The starting design was a 115-residue nanobody (VHH) set against a largely helical face of an ASCH domain-containing protein, possibly a single domain of the full protein. All structures and binding effects described here were inferred by computation, not observed in experiments. Residues are numbered sequentially along each chain, without an antibody numbering scheme.

Target sequence: MKCLSVKQPYADLILSGRKTIENRHWNAAYRGDLLIHASANVDAEGCKRLGIDPAKLAKGAILGKVRMVDVIKYDSLDKFRFLYTKHFAPDAYYDEGKTFGLVMTQPQRFPKPVLLKGRLGMFEVRLTRTGRIETNAKRQK

Starting nanobody: EVQLVESGGGLVQAGESLRLSCAASGSISSALAVGWYRQPPGKQREGVAAINRDGTAFYAESVKGRFAISKANAKNTVYLQMNSLRPEDTAVYYCKVENVWAEYWGQGTQVTVSS

In silico complex, binder last:
Amino acid sequence: MKCLSVKQPYADLILSGRKTIENRHWNAAYRGDLLIHASANVDAEGCKRLGIDPAKLAKGAILGKVRMVDVIKYDSLDKFRFLYTKHFAPDAYYDEGKTFGLVMTQPQRFPKPVLLKGRLGMFEVRLTRTGRIETNAKRQK
Amino acid sequence: EVQLVESGGGLVQAGESLRLSCAASGSISSALAVGWYRQPPGKQREGVAAINRDGTAFYAESVKGRFAISKANAKNTVYLQMNSLRPEDTAVYYCKVENVWAEYWGQGTQVTVSS
Repeated sequence: MKCLSVKQPYADLILSGRKTIENRHWNAAYRGDLLIHASANVDAEGCKRLGIDPAKLAKGAILGKVRMVDVIKYDSLDKFRFLYTKHFAPDAYYDEGKTFGLVMTQPQRFPKPVLLKGRLGMFEVRLTRTGRIETNAKRQK
Repeated sequence: EVQLVESGGGLVQAGESLRLSCAASGSISSALAVGWYRQPPGKQREGVAAINRDGTAFYAESVKGRFAISKANAKNTVYLQMNSLRPEDTAVYYCKVENVWAEYWGQGTQVTVSS
């Protein structure tokens, strides 16, 4: 199953349903189920800006899944701004011609975070026969 | 939970002005964004104007120079001054307030601009 690593607090915002767009400076052809991994790194400035206590946020773990349904390309800063309340990124993130929004629906938070080291981009996470996330690093191959 | 009530809509002639108000039942000073959206007849809802928490206002290209958004935090009210109205501005106008974990919409107010 595909997985995407996202800094906190944005991983929690995704799984709450408040954040429906994840911005990247790359395009993706993939559509379907997507595991959301909270990276070990926290956006401390984002936490301060949003009034979110970073001490309460899970890190280095898969928190749940979403359904990736679309990718949009921002063709202006104004379009990016009008979608602020879907992506929660500051204006400075916008880079003309290079900014994409990964559109996500159907957030499903897991009862407990699954500790796993994240990777860059979209990466594969191996599941057990029962559909659980394989946490043994040797079996992730 | 925040309740929003829009007022100030109505029927006007092209070139006239209207001022919309949106009264919030709770504080808007900590909102991430407050703004106005509109739904023209038979079309999708579109953004009109918004103010971010840092006080930056921005506008749809079609209304720049004609519309002005403002807010009065002490009154928990958001305003939209609409000048030089055109028939294409005819729509239901909605107020929206967004917090970190929730968004709230008003019921809408009709604006009709006749030629």

The nanobody's CDR3 supplied many of the contacts. Its E98 and E103 formed salt bridges with target R18, the backbone of N99 and V100 hydrogen-bonded to the same arginine, and W101 rested against target L13, S16 and I52. In CDR1, L32 lay against target L50 and F88. In CDR2, F58 met target R81 and F82, while R53 hydrogen-bonded to the backbone of target R49. Framework residue K64 paired with target D78.

Each mutant was compared with the parent sequence, meaning the best design up to that point. All substitutions were in the binder.

## Mutant 1: Y59R/K96R

Y59, in CDR2, only grazed target D78 and F82. K96, in CDR3, hydrogen-bonded to target T85 and sat near the like charge of target K86. Against the parent sequence, Y59R/K96R was predicted to give a poorer binder and was dropped. The mutant could not be placed reliably on the target, so neither the new contacts nor the substitution responsible could be identified.

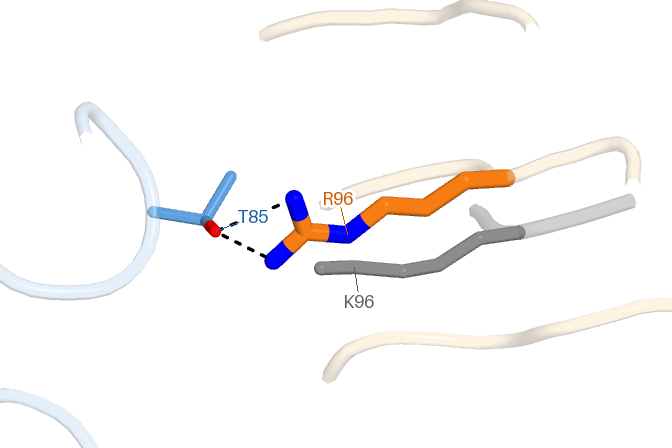
K96R beside target T85, with the old side chain in gray, the new one in orange and the target in blue. These views use one predicted model apiece and draw its polar contacts as dashes; some don't hold up in repeat predictions, and the text doesn't count them.

## Mutant 2: N99R

N99, in CDR3, hydrogen-bonded to target R18 through its backbone. Given N99R, binding was expected to be essentially unaltered, and the parent was retained. Arginine made the same backbone bond. A main-chain contact can survive a change of side chain, which probably explains the tolerance.

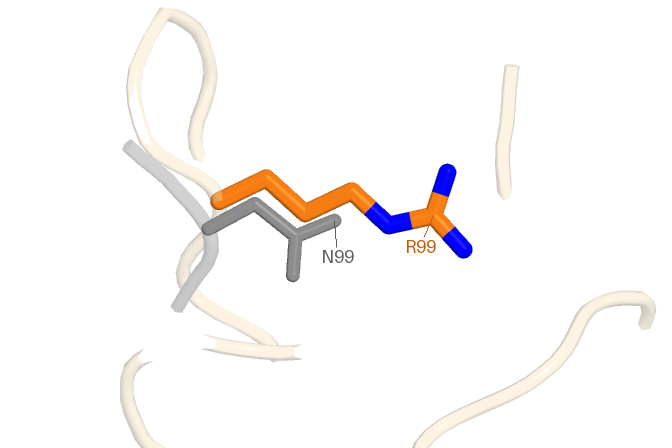
N99R, with no target residue close enough to be drawn.

## Mutant 3: W101E

The indole of W101, in CDR3, lay against target L13, S16 and I52. Once W101E was introduced, the modelled binder became neither clearly tighter nor weaker, and the parent stayed. Glutamate found no steady partner and the nanobody shifted. Binder L32 left target L50 and F88, while binder N52 reached target Y84 and the backbone of binder E61 bonded to target D78. New contacts may have offset the losses, so the result did not show that tryptophan was dispensable in the original pose.

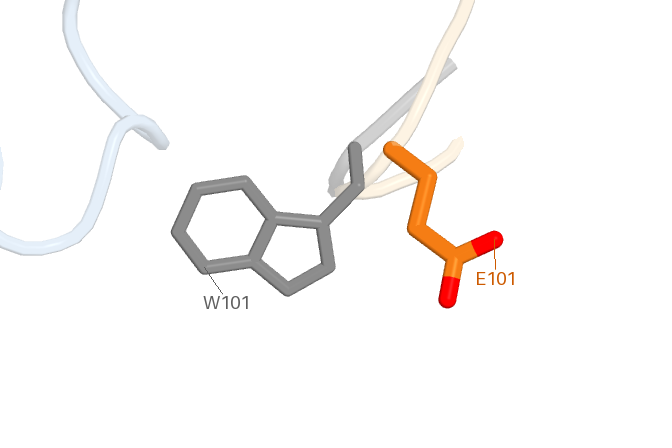
W101E, with the old binder laid onto the new pose and no target residue close enough to be drawn.

## Mutant 4: F58W/N99Q

F58, in CDR2, rested on target R81 and F82, and N99 made its backbone bond to target R18. The complex bearing F58W/N99Q was predicted to be looser than that of the parent, and the pair was discarded. No dependable pose emerged. The earlier tolerance of arginine at position 99 cast suspicion on F58W, but this mutant could not separate the two.

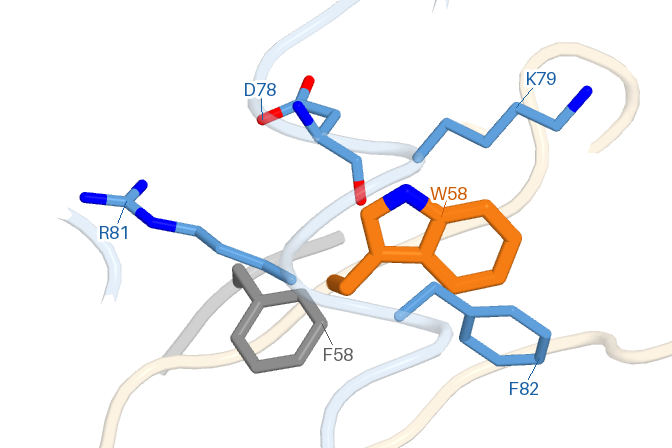
F58W among target D78, K79, R81 and F82.

## Mutant 5: A33M

A33, in CDR1, made only glancing contact with target T85. Against the parent, A33M was predicted to yield a far better binder, and it became the new parent sequence. Methionine reached target F82, and neighbouring binder L32 gained contact with target Y84. Binder E61 no longer sat near the like charge of target D78, although W101 lost touch with target S16. The long, flexible, nonpolar side chain probably filled space along the target helix that alanine had left empty.

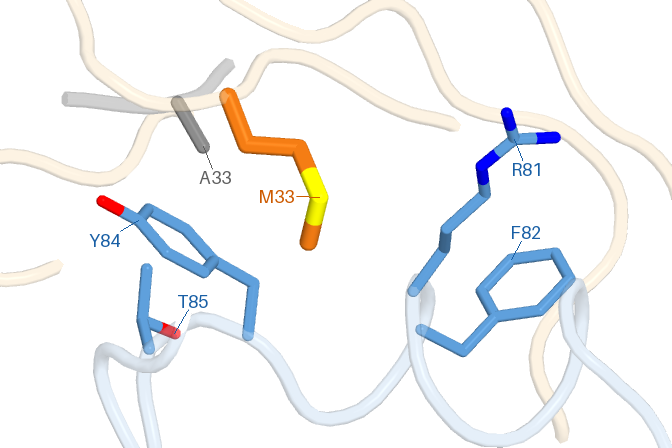
A33M near target R81, F82, Y84 and T85.

## Mutant 6: W101Y

In the new parent, W101 lay against target L13 and I52. Given W101Y, the model expected diminished binding, and tryptophan was kept. Tyrosine merely brushed target L13, R18 and I52. Its smaller ring probably covered this nonpolar patch less well, and unlike W101E, the change brought no compensating shift in pose.

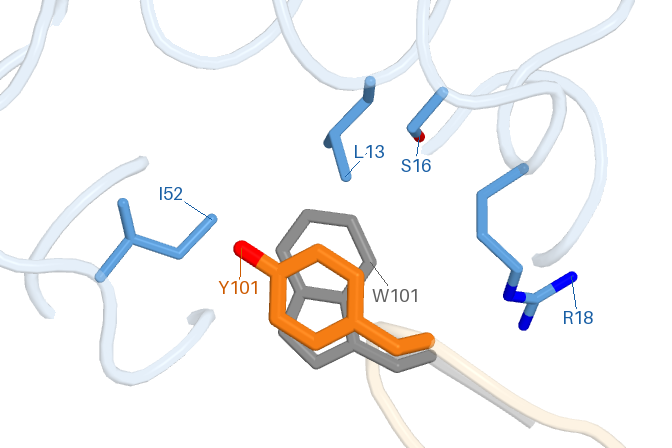
W101Y near target L13, S16, R18 and I52.

## Mutant 7: L32Y/V100A

L32, in CDR1, nestled against target L50, Y84 and F88. V100, in CDR3, also touched L50 and bonded to target R18 through its backbone. With L32Y/V100A, the binder was predicted to become far weaker, and the parent stood. The model gave no trustworthy arrangement of the complex. Enlarging one side chain and shrinking the other may have spoiled their shared fit around target L50, but their separate effects were unresolved.

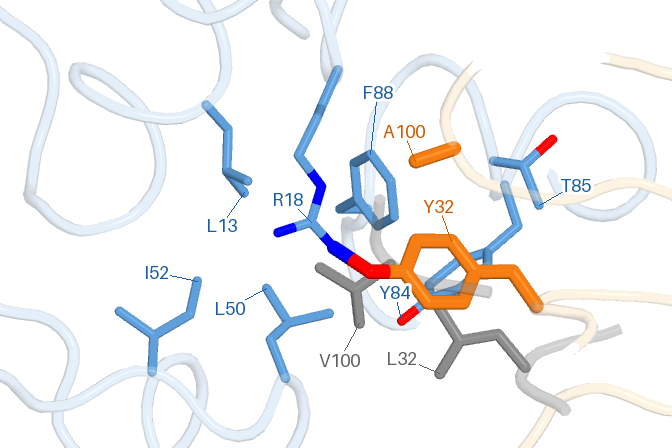
L32Y/V100A among target L13, R18, L50, I52, Y84, T85 and F88.

## Mutant 8: R53D/E103Y

R53, in CDR2, hydrogen-bonded to the backbone of target R49, while E103, in CDR3, formed salt bridges with target R18 and K86. The complex with R53D/E103Y was computed to be much looser than with the parent, and neither substitution was kept. Its pose was too uncertain to interpret. Aspartate cannot donate arginine's hydrogen bond and tyrosine lacks glutamate's charge, so either change could have contributed.

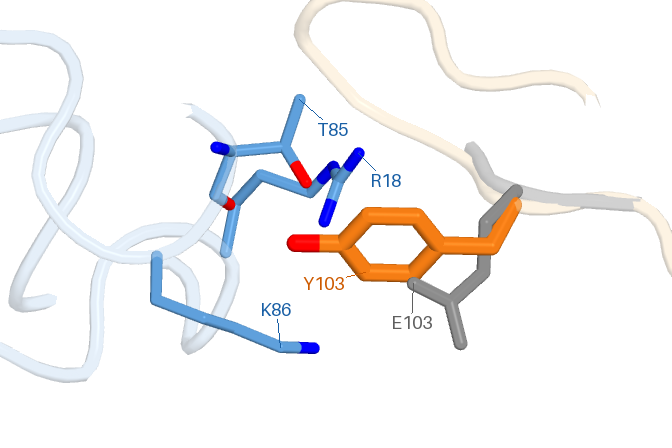
E103Y with target R18, T85 and K86, the mutant laid onto the earlier design's pose.

## Mutant 9: E98S

In the current parent, E98 of CDR3 both touched and hydrogen-bonded to target T85. E98S was predicted to make a better binder and was carried forward alongside A33M. Serine stayed against T85 without the hydrogen bond, and binder E103 now bonded to that threonine. The shorter, neutral side chain may have eased crowding and charge repulsion within CDR3, letting E103 take over the polar role.

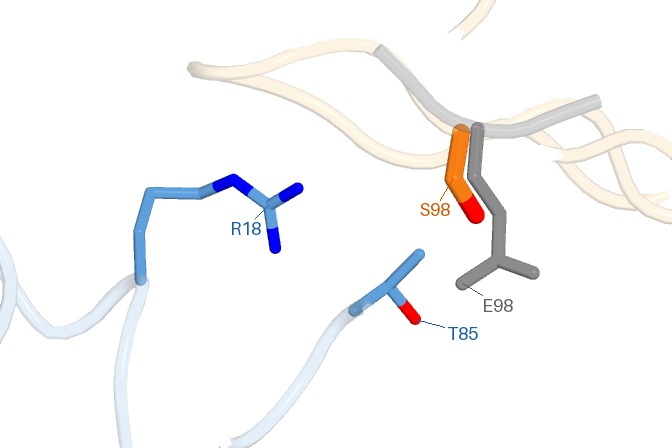
E98S near target R18 and T85.

## Mutant 10: V100W

V100 combined contact with target L50 and a backbone bond to target R18. Given V100W, binding was expected to be greatly diminished, and valine stayed. Tryptophan touched target L50 and F88, but the bond to R18 disappeared. Binder L32 also lost target Y84, and binder W101 lost target L13 and I52. The bulky ring apparently won a local contact by displacing its neighbours.

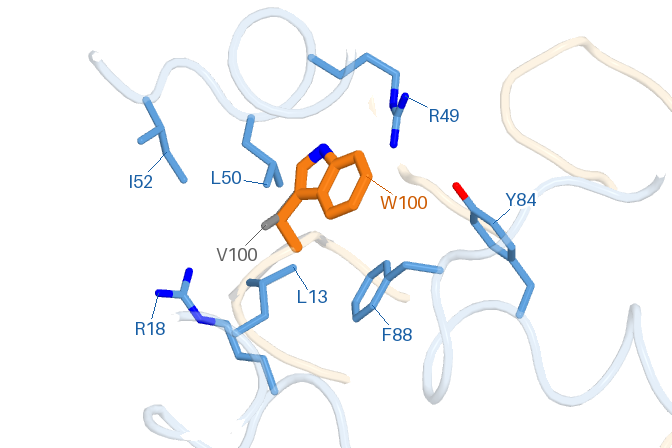
V100W among target L13, R18, R49, L50, I52, Y84 and F88.

## Mutant 11: L32W

L32 sat in the nonpolar cluster of target L50, Y84 and F88. Once L32W was introduced, the modelled binder became much weaker, and the substitution was rejected. Tryptophan retained L50 and Y84 but lost F88. The site appeared to suit a compact aliphatic side chain better than a broad ring, which was also consistent with the result for L32Y/V100A.

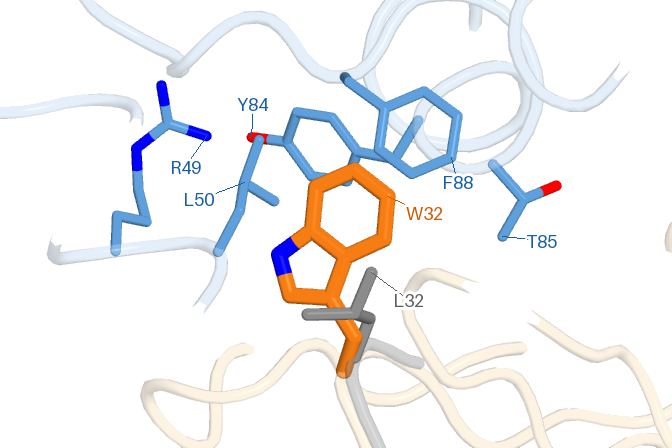
L32W among target R49, L50, Y84, T85 and F88.

## Mutant 12: A102T

A102, in CDR3, lay just within reach of target R18. The complex bearing A102T was predicted to be about as tight as that of the parent, which was retained. Threonine remained equally peripheral. Binder W101 gained a backbone bond to R18 and binder E103 settled against it, yet these extra contacts brought no clear predicted benefit.

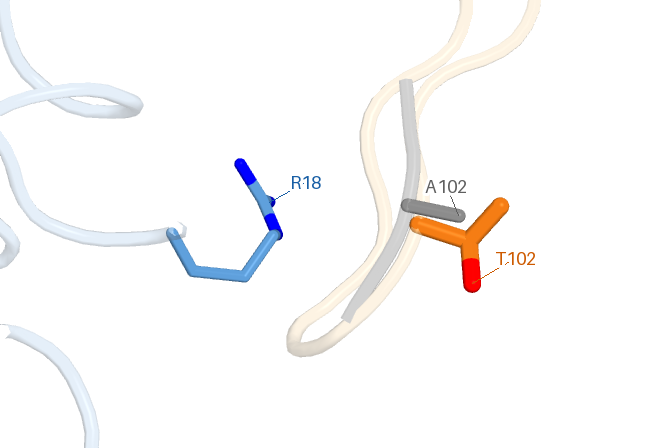
A102T beside target R18.

## Mutant 13: N52K/R53Y

In CDR2, binder N52 had no consistent target partner, and R53 bonded to the backbone of target R49. Against the parent, N52K/R53Y was predicted to give a better binder, and both substitutions joined the parent sequence. K52 formed a salt bridge with target D91, while Y53 lay against target R49 and Y84. Lysine has the reach and charge to meet an aspartate, and an aromatic ring can lie along an arginine or another ring. Both were plausible gains, but neither was tested alone.

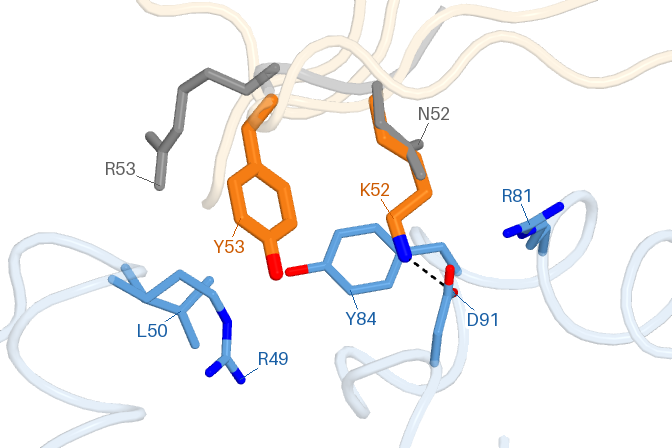
N52K/R53Y among target R49, L50, R81, Y84 and D91.

## Mutant 14: F58Q

F58 still rested against target R81 and F82. Given F58Q, the model expected sharply diminished binding, and the parent was unchanged. Glutamine kept both contacts and added a hydrogen bond to the R81 backbone. Binder K52 also reached target Y84, and W101 regained target S16. These gains did not explain the outcome. A flexible amide was probably a poor replacement for the flat, nonpolar face of phenylalanine.

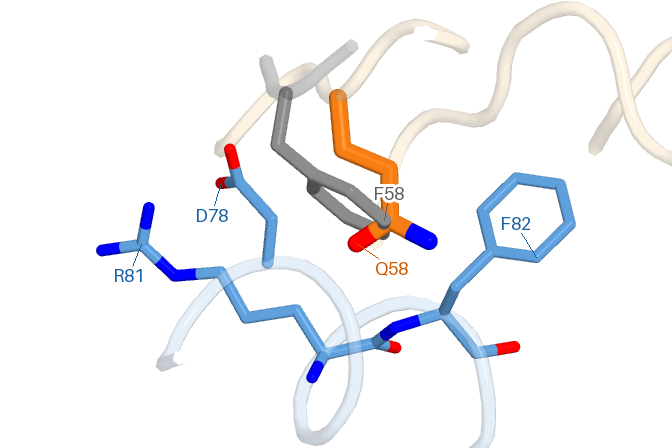
F58Q near target D78, R81 and F82.

## Mutant 15: F58W

The same phenylalanine, lying on target R81 and F82, was next changed to tryptophan alone. With F58W, the binder was predicted to become far weaker, so phenylalanine was kept. Tryptophan contacted the same residues, but binder E61 again approached the like charge of target D78. That repulsion may have contributed, as may a poorer fit of the larger ring. Together with F58Q and F58W/N99Q, the result suggested that both size and nonpolar character mattered here.

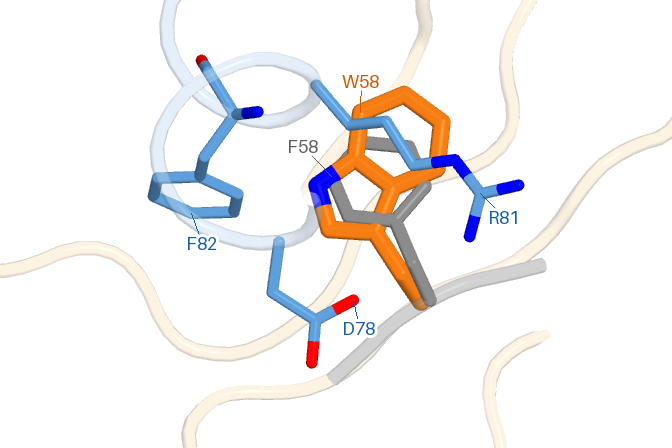
F58W near target D78, R81 and F82.

## The resulting design

The best design overall was A33M/N52K/R53Y/E98S. It was predicted to bind far better than the starting nanobody, with a confidently modelled interface.

Final nanobody: EVQLVESGGGLVQAGESLRLSCAASGSISSALMVGWYRQPPGKQREGVAAIKYDGTAFYAESVKGRFAISKANAKNTVYLQMNSLRPEDTAVYYCKVSNVWAEYWGQGTQVTVSS

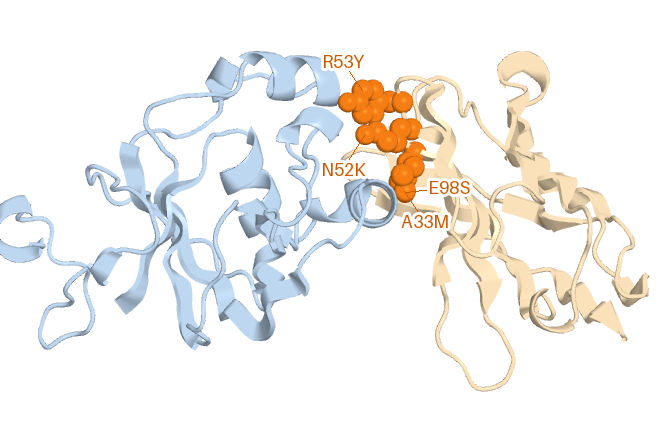
The whole final complex, with the target in pale blue, the binder in pale orange and the side chains that differ from the start as orange spheres.

## What the target wanted

The predictions favored closely fitted nonpolar side chains: leucine at binder position 32 against target L50, Y84 and F88, valine at 100 against L50, and phenylalanine at 58 against R81 and F82. Methionine at 33, which ended up against target T85, gave the largest predicted gain. In this pose, tryptophan at 101 suited target L13 and I52 better than tyrosine did.

Around these contacts, the favored design held target R18 through the backbone of residues 99 and 100, with a small serine at 98 and E103 bonded to target T85. Binder K52 and K64 paired with target D91 and D78, and Y53 covered target R49 and Y84, although K52 and Y53 were supported only as a pair. Positions 99 and 102 each tolerated the single substitution tried there.

The predictions argued against tryptophan at 32, 58 or 100 and against glutamine at 58, and hinted that E61 was best kept away from target D78. They favored filling unused space and offering complementary charge while leaving well-fitted side chains in place.